The target is a heme NO binding protein. Its site is mostly helical and combines a hydrophobic patch near the N terminus, a group of aromatic side chains, and a C-terminal helix whose leucines and isoleucines lie among charged residues. The binder is a helical minibinder of 64 residues.

The target sequence is: MTRDVPETHPLHRLFRGITENTFHTELGIADPGLVGYVAGLLARFVPSQAIFKIRDGEGREVTQVSAMIAEAESSPDDDRRKECHRHVGDFTLFWTGVYPEALPKLREARLADHLVNFQEQGKRSYFLASTFEGTQAPVLRRLSAEFELCAFGLSLVRQEWERSDGLSDRIGLILES

The starting binder sequence is: SMTIAEKVKEVIREYVAENGGPDKQREVPSVVWALFGKSVDNPDFRARFSEDDFWEVVEFLFEQ

Predicted complex (target, then binder):
Amino acid sequence: MTRDVPETHPLHRLFRGITENTFHTELGIADPGLVGYVAGLLARFVPSQAIFKIRDGEGREVTQVSAMIAEAESSPDDDRRKECHRHVGDFTLFWTGVYPEALPKLREARLADHLVNFQEQGKRSYFLASTFEGTQAPVLRRLSAEFELCAFGLSLVRQEWERSDGLSDRIGLILES
Amino acid sequence: SMTIAEKVKEVIREYVAENGGPDKQREVPSVVWALFGKSVDNPDFRARFSEDDFWEVVEFLFEQ
């Protein structure tokens, strides 16, 4: 679905640097595991058409999230259960932090019944994912406990990117035409 | 006519000719974000600007 962007790719390193600086200076967070996770989230989701598919008003991608929740609750495979919960956490964190303006559209598309509160769902999903064995358990537990703060940090990362400059302004003009 | 990716690369090329390579800490992420944000908000843009087009522009930015 999404292209994996390895940690050595310049775009991934850019996301990591911005996330490190923002989380440290604005939130007082220097945890390299958490910062690395959030940078990886950005590297997966910002280039990915998966976010775009969700926004086309179909239901397929939100149906995929609902299917992931259902699978997480019914699958006998622990690795699959963990990954489904983690994916829901990632999805809800990304939308809440990076692009909250899209949340009203998700509610209007008859998805409000399933995802009434992204924050509550994300915290629950990350907590459930953290209960499985694996090296990610501590970072997933922190993402659950500090979901709101991480979402706020992502909004600050976005604000740094939205600062006008000569190049992005020129690009914006052709994107508006 | 030119694709969106071709138009974006032309603007980048012109900017670099005037100002030098883009600042990787500020200008590159601002362009990435502009493309992402437009894709989020506009289904017609999203239909005309693929993930491959996104990567074409991003790779071009890092080559400058």

Every structure and outcome here is a prediction, with no measured affinity behind it.

In the starting model, binder helix 1 lies along the target's L167, R170, I171 and I174. Helix 2 crosses the middle of the site, near the target's F94, Y99 and W161. Helix 3 touches the target's F52 and L175, and helix 4 covers its L11 and P47. Each mutant is made from the running best, initially the starting design, and compared with it.

The first mutant changes L to F at position 35, in helix 2, and comes out behind in the prediction. Leucine rests against the target's L175, whereas phenylalanine meets P47 instead. Binder V31 also loses contact with the target's L167 and I171, which suggests that the larger ring disturbs the fit against the C-terminal helix. Leucine stays.

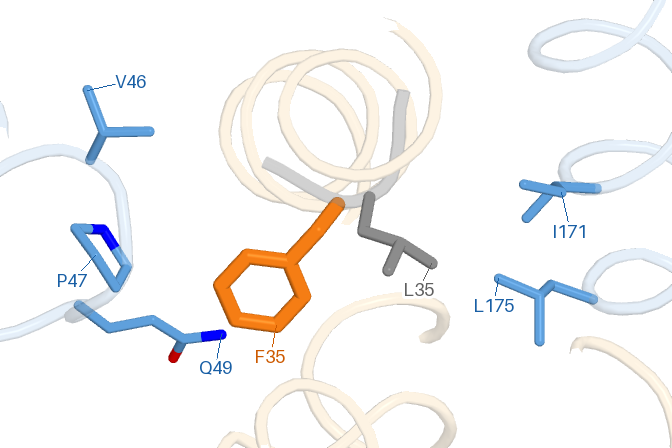
L to F at position 35 is shown with the old side chain in gray, the new one in orange and target residues, including P47 and L175, in blue. In every panel, a dashed line is a polar contact in that particular model; the discussion ignores those that don't recur across predictions.

With G to R at position 37, also in helix 2, the prediction puts the mutant ahead. Glycine hardly reaches the target's Y99, while arginine lies against it, and binder W33 and D41 gain packing on the same tyrosine. Fuller cover of this ring is a plausible reason, as is the greater helix propensity of arginine. This mutant becomes the running best.

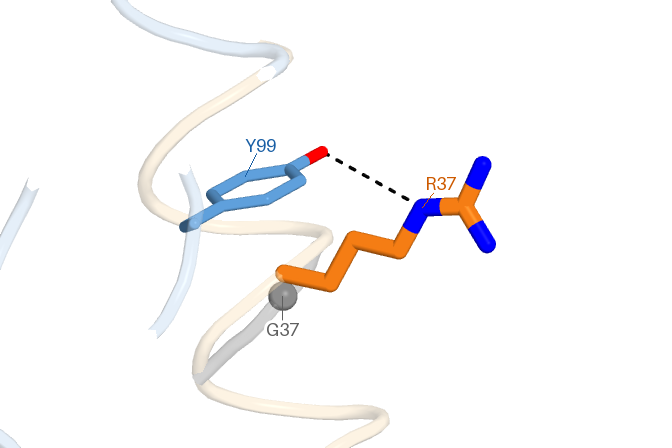
G to R at position 37 is shown beside target Y99.

Changing F to Y at position 36, in helix 2, leaves the mutant behind in the prediction. Phenylalanine sits among the target's V46, F94, W95 and Y99; tyrosine keeps V46 and F94 but loses the others. The added hydroxyl may be poorly accommodated in these largely nonpolar surroundings, since burying a polar group is costly without a partner. The change is dropped.

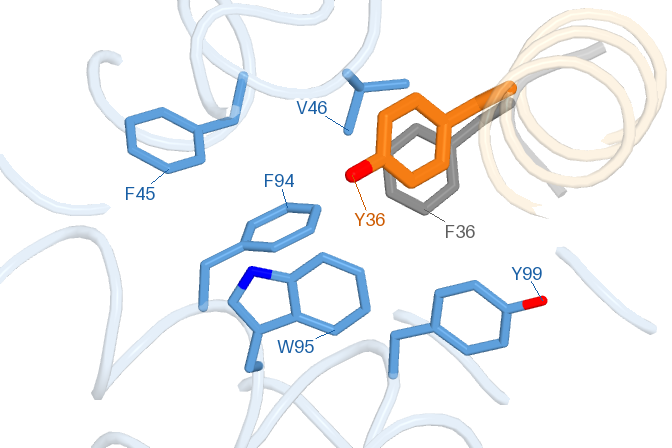
F to Y at position 36 is shown among target V46, F94, W95 and Y99.

A mutant with N to Y at position 19, in helix 1, comes out level with the running best. Asparagine only grazes the target's R170, and tyrosine forms a hydrogen bond to it. That arginine already pairs with binder E18 in the starting model, so another polar partner may add little. Asparagine is retained.

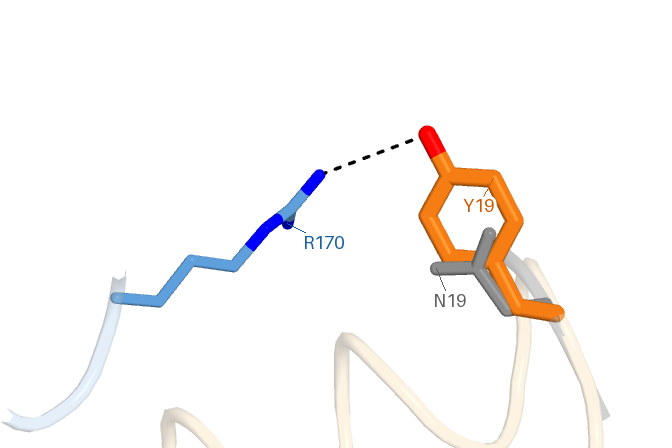
N to Y at position 19 is shown with target R170.

The prediction is essentially unchanged by E to D at position 59, in helix 4. Glutamate forms a salt bridge with the target's R3, while the shorter aspartate makes a hydrogen bond to H9. One polar contact appears to substitute for another, and the running best keeps glutamate.

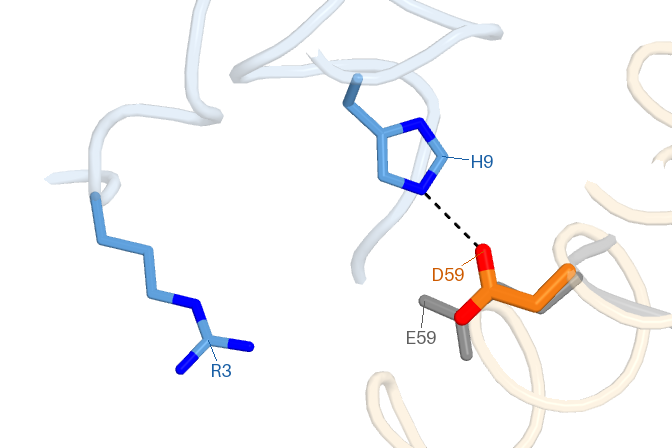
E to D at position 59 is shown with target R3 and H9.

Changing R to N at position 26, early in helix 2, gives a predicted tie. Both side chains merely brush the target's D165, so arginine seems to have little to lose in this setting. Binder V31 slips off the target's S168 without evident cost. The change is not carried forward.

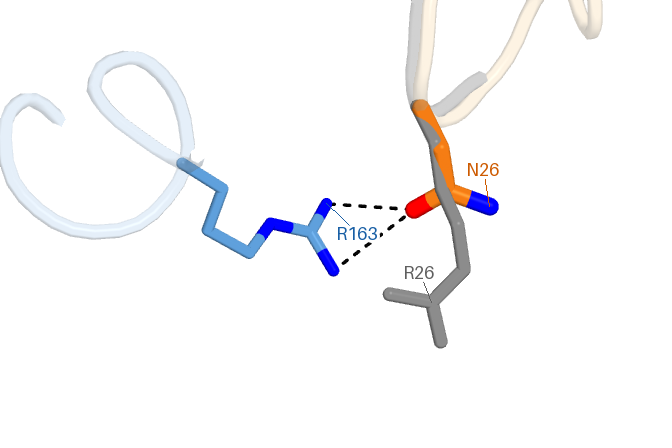
R to N at position 26 is shown near target R163.

The mutant with W to V at position 33, in the middle of helix 2, comes out far behind in the prediction. Tryptophan spans the target's Y99, R158, W161 and E162, of which valine reaches only W161. Binder R37 gains salt bridges to the target's E101 and E162, though it also approaches the positive R158. These new pairings apparently cannot replace the broad surface of the indole ring, and tryptophan stays.

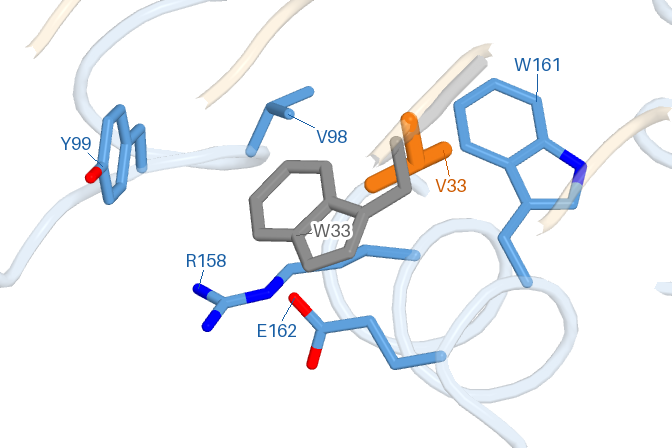
W to V at position 33 is shown among target V98, Y99, R158, W161 and E162.

For A to L at position 34, in helix 2, the mutant comes out ahead in the prediction. Alanine scarcely meets the target's L175, whereas leucine fits against S168, I171, G172 and L175. A glycine such as the target's G172 leaves a hollow on a helix face, and leucine probably helps by filling it. The gain comes despite lost contacts between binder L35 and target L175, and between binder V58 and target L11. L34 joins R37 in the running best.

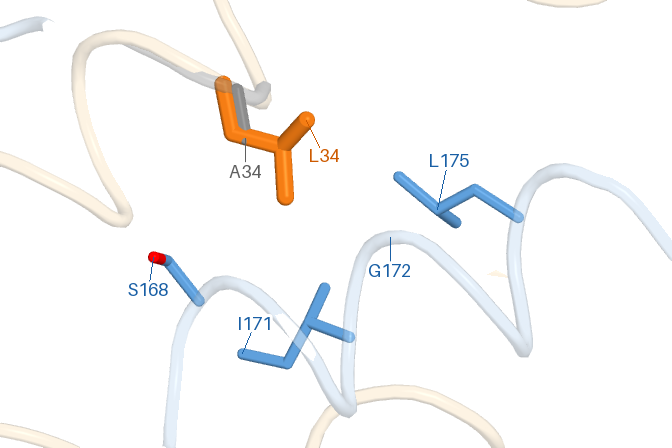
A to L at position 34 is shown against target S168, I171, G172 and L175.

A change of F to I at position 36 puts the mutant behind in the prediction. Phenylalanine here contacts the target's V46, Q49, F94, W95 and Y99, and isoleucine retains only V46. Binder V28 and F62 also come away from the target's L14. Isoleucine branches close to the backbone, a shape that may suit neither the helix nor this aromatic pocket. Phenylalanine remains.

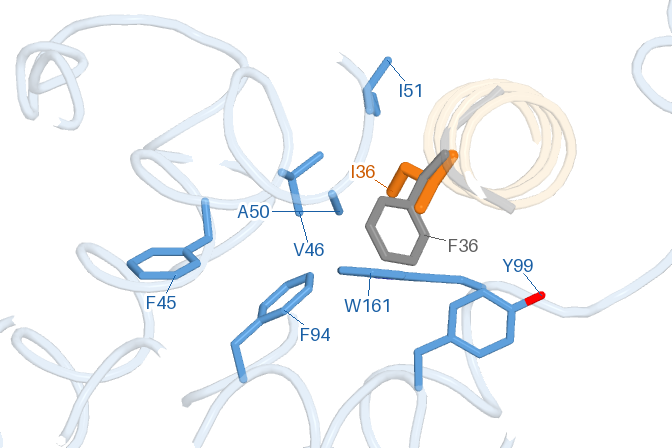
F to I at position 36 is shown with target residues including V46, F94 and Y99.

With F to R at position 54, in helix 4, the mutant falls far behind in the prediction. Phenylalanine lies on the target's L11 and P47. Arginine finds no lasting contact, and the binder adopts a different placement on the target. The likely cause is the exchange of a hydrophobic anchor for a charge that this patch cannot satisfy. The change is discarded.

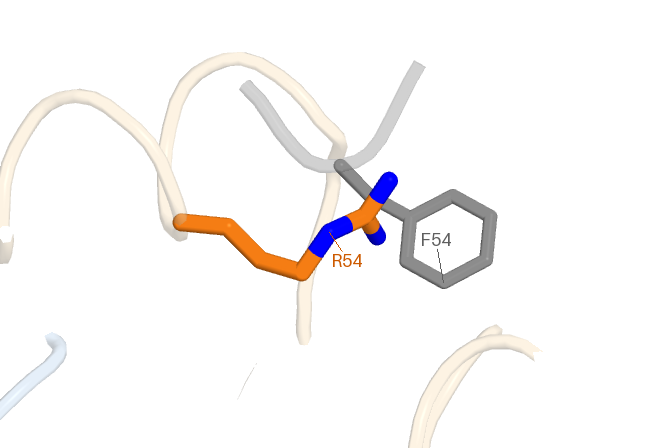
F to R at position 54 is shown with the old binder overlaid on the new pose and no target residue near enough to draw.

Changing E to W at position 59 sends the mutant far behind in the prediction. Glutamate now only skirts the target's R3 and H9, and tryptophan has no stable partner. The binder shifts: its V8 and V11 leave the target's I171, while its K9 and I12 meet L175. The local contacts do not explain why a change in helix 4 has this effect on helix 1. Glutamate is kept.

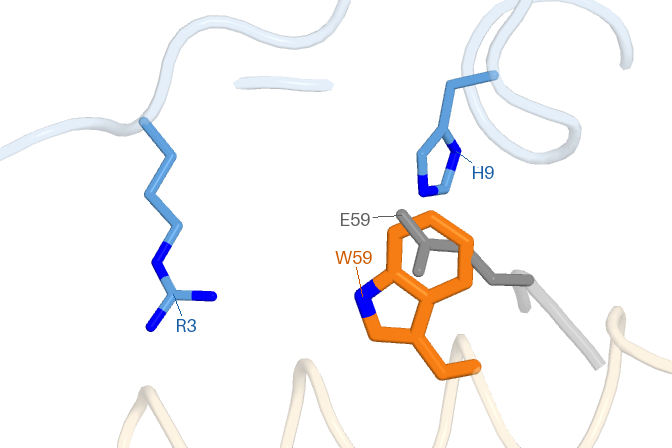
E to W at position 59 is shown with target R3 and H9.

The mutant carrying Q to M at position 25, near the start of helix 2, comes out even in the prediction. Methionine settles on the target's L14, which glutamine hardly touches. Binder V28 and F62 lose their contacts with that leucine, however, so the packing may simply be redistributed. The running best is unaltered.

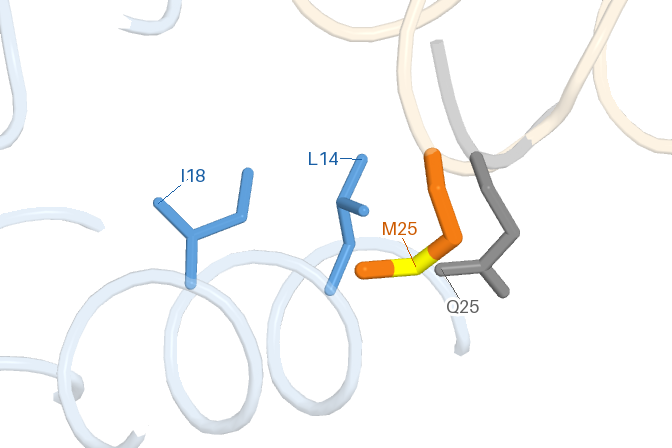
Q to M at position 25 is shown beside target L14 and I18.

For W to S at position 55, in helix 4, the prediction shows no clear difference. Tryptophan touches the target's R3, V5, H9, L11 and P47, and serine holds on to none of them. The contacts do not account for this tolerance, and the case shows that an extensive modelled contact need not be an essential one. Serine is not adopted.

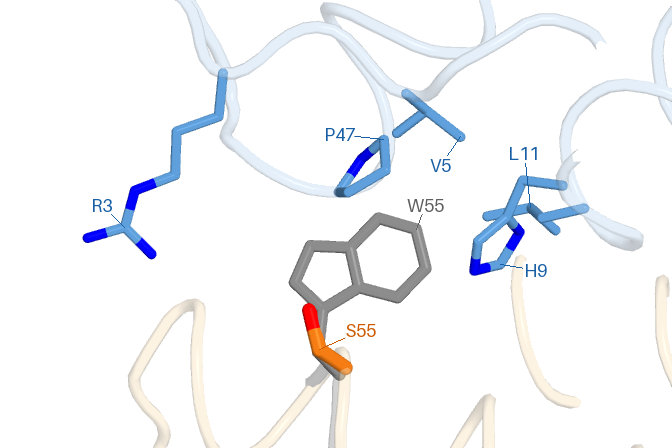
W to S at position 55 is shown with target R3, V5, H9, L11 and P47.

A mutant with Q to I at position 25 comes out behind in the prediction. Glutamine lies at the fringe of the target's L14, but isoleucine contacts I171, with the whole binder docked differently. Since methionine is tolerated here, hydrophobicity alone is an unlikely cause; branching near the backbone may unsettle the start of the helix. Glutamine stays.

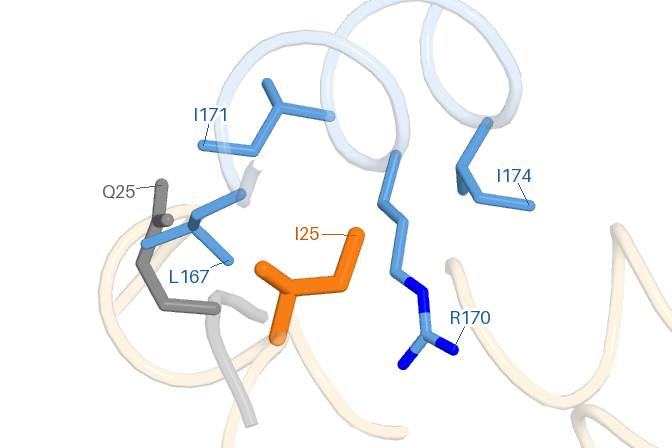
Q to I at position 25 is shown near target L167, R170, I171 and I174, with the old binder overlaid on the new pose.

Changing F to L at position 36 leaves the mutant level in the prediction. Leucine makes only light contact with the target's V46, F94 and V98, in place of the fuller packing of phenylalanine. Taken with tyrosine and isoleucine, this suggests that an aromatic ring is optional, provided the side chain is nonpolar and unbranched at its beta carbon. The running best keeps phenylalanine.

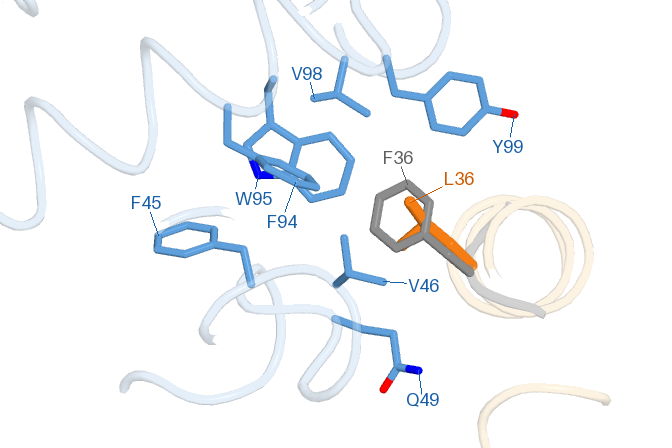
F to L at position 36 is shown among target V46, F94, W95, V98 and Y99.

A double mutant in helix 2, with E to N at position 27 and V to A at position 32, comes out ahead in the prediction. Glutamate places a negative charge beside the target's D165; asparagine forms a hydrogen bond to that residue and preserves the contact with L167. At position 32, valine rests on the target's F15, while alanine just grazes V46. Binder R26 also gains a salt bridge to the target's E160, and binder I12 and Q25 meet the target's L167 and L14, respectively. Relief of charge repulsion is a reasonable explanation, but neither change is tested alone, so neither can take the credit. Both enter the running best.

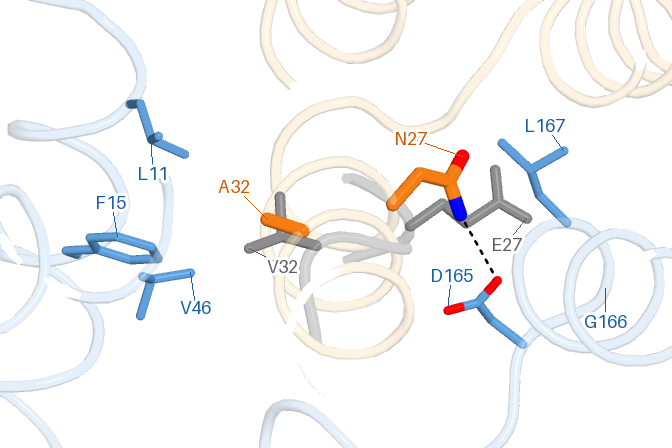
E to N at position 27 and V to A at position 32 are shown with target residues including F15, V46, D165 and L167.

The prediction hardly moves with S to N at position 30, in helix 2. Both residues form a hydrogen bond to the target's D165, and asparagine adds contact with W161 and a bond to the backbone of R163. Binder R26 loses its own bond to that backbone, so gain and loss may cancel. Serine is retained.

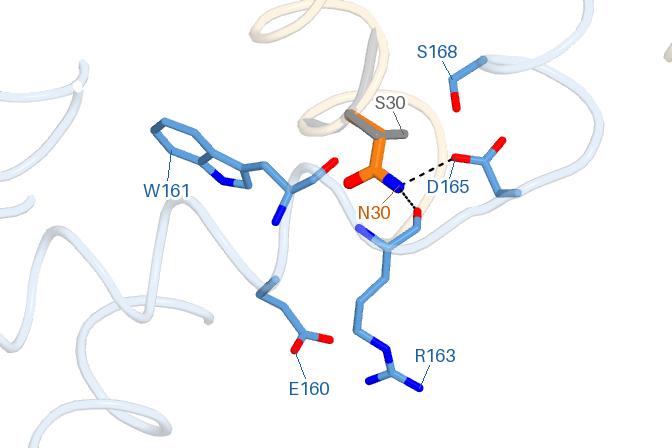
S to N at position 30 is shown with target residues including W161, R163 and D165.

With D to M at position 41, at the end of helix 2, the mutant comes out far behind in the prediction. Aspartate both touches the target's Y99 and forms a hydrogen bond to it. Methionine lies against the target's Y99 and K105 without that bond, and the binder shifts, drawing its V8 and V11 off the target's I171. The hydrogen bond may help hold the binder in register. Aspartate stays.

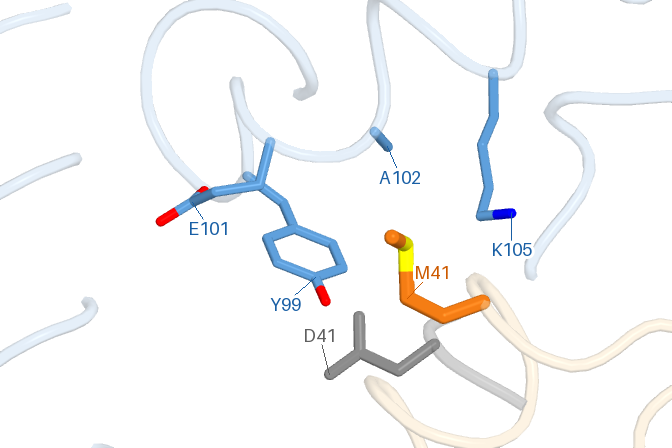
D to M at position 41 is shown with target Y99, E101, A102 and K105.

The best design overall carries E to N at position 27, V to A at position 32, A to L at position 34 and G to R at position 37. It comes out far ahead of the start in the prediction, and its interface is modelled with confidence.

Its sequence is: SMTIAEKVKEVIREYVAENGGPDKQRNVPSVAWLLFRKSVDNPDFRARFSEDDFWEVVEFLFEQ

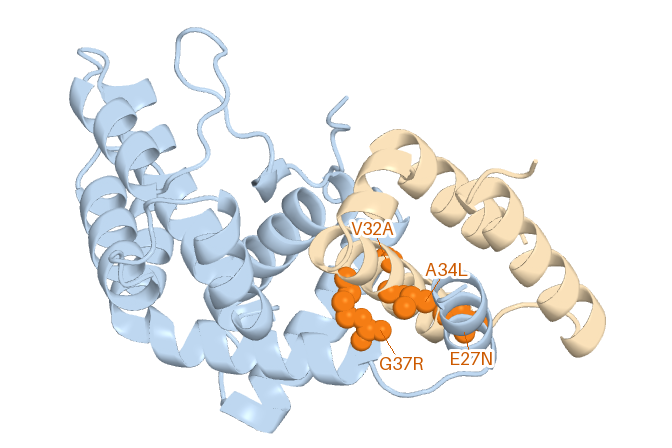
The whole final complex is shown with the target in pale blue, the binder in pale orange and the side chains that differ from the start as orange spheres.

Against this target, the predictions favor an interface carried by binder helix 2. They call for a broad aromatic residue at position 33, against the target's W161 and its neighbors, and leucine at 34, over the target's G172. Position 36 takes phenylalanine or leucine, while arginine at 37 and aspartate at 41 engage the target's Y99. A neutral hydrogen-bonding residue at 27, beside the target's D165, is favored in combination with alanine at 32. In helix 4, binder F54 appears to anchor the design at the target's P47, whereas position 55 tolerates serine.

The predictions disfavor valine at binder position 33, phenylalanine at 35, a hydroxyl group at 36, isoleucine at 25 or 36, methionine at 41, arginine at 54 and tryptophan at 59. Extra hydrogen bonds from positions 19 and 30 bring no predicted advantage; what the predictions most clearly reward is replacing small residues on helix 2 with side chains that reach the target.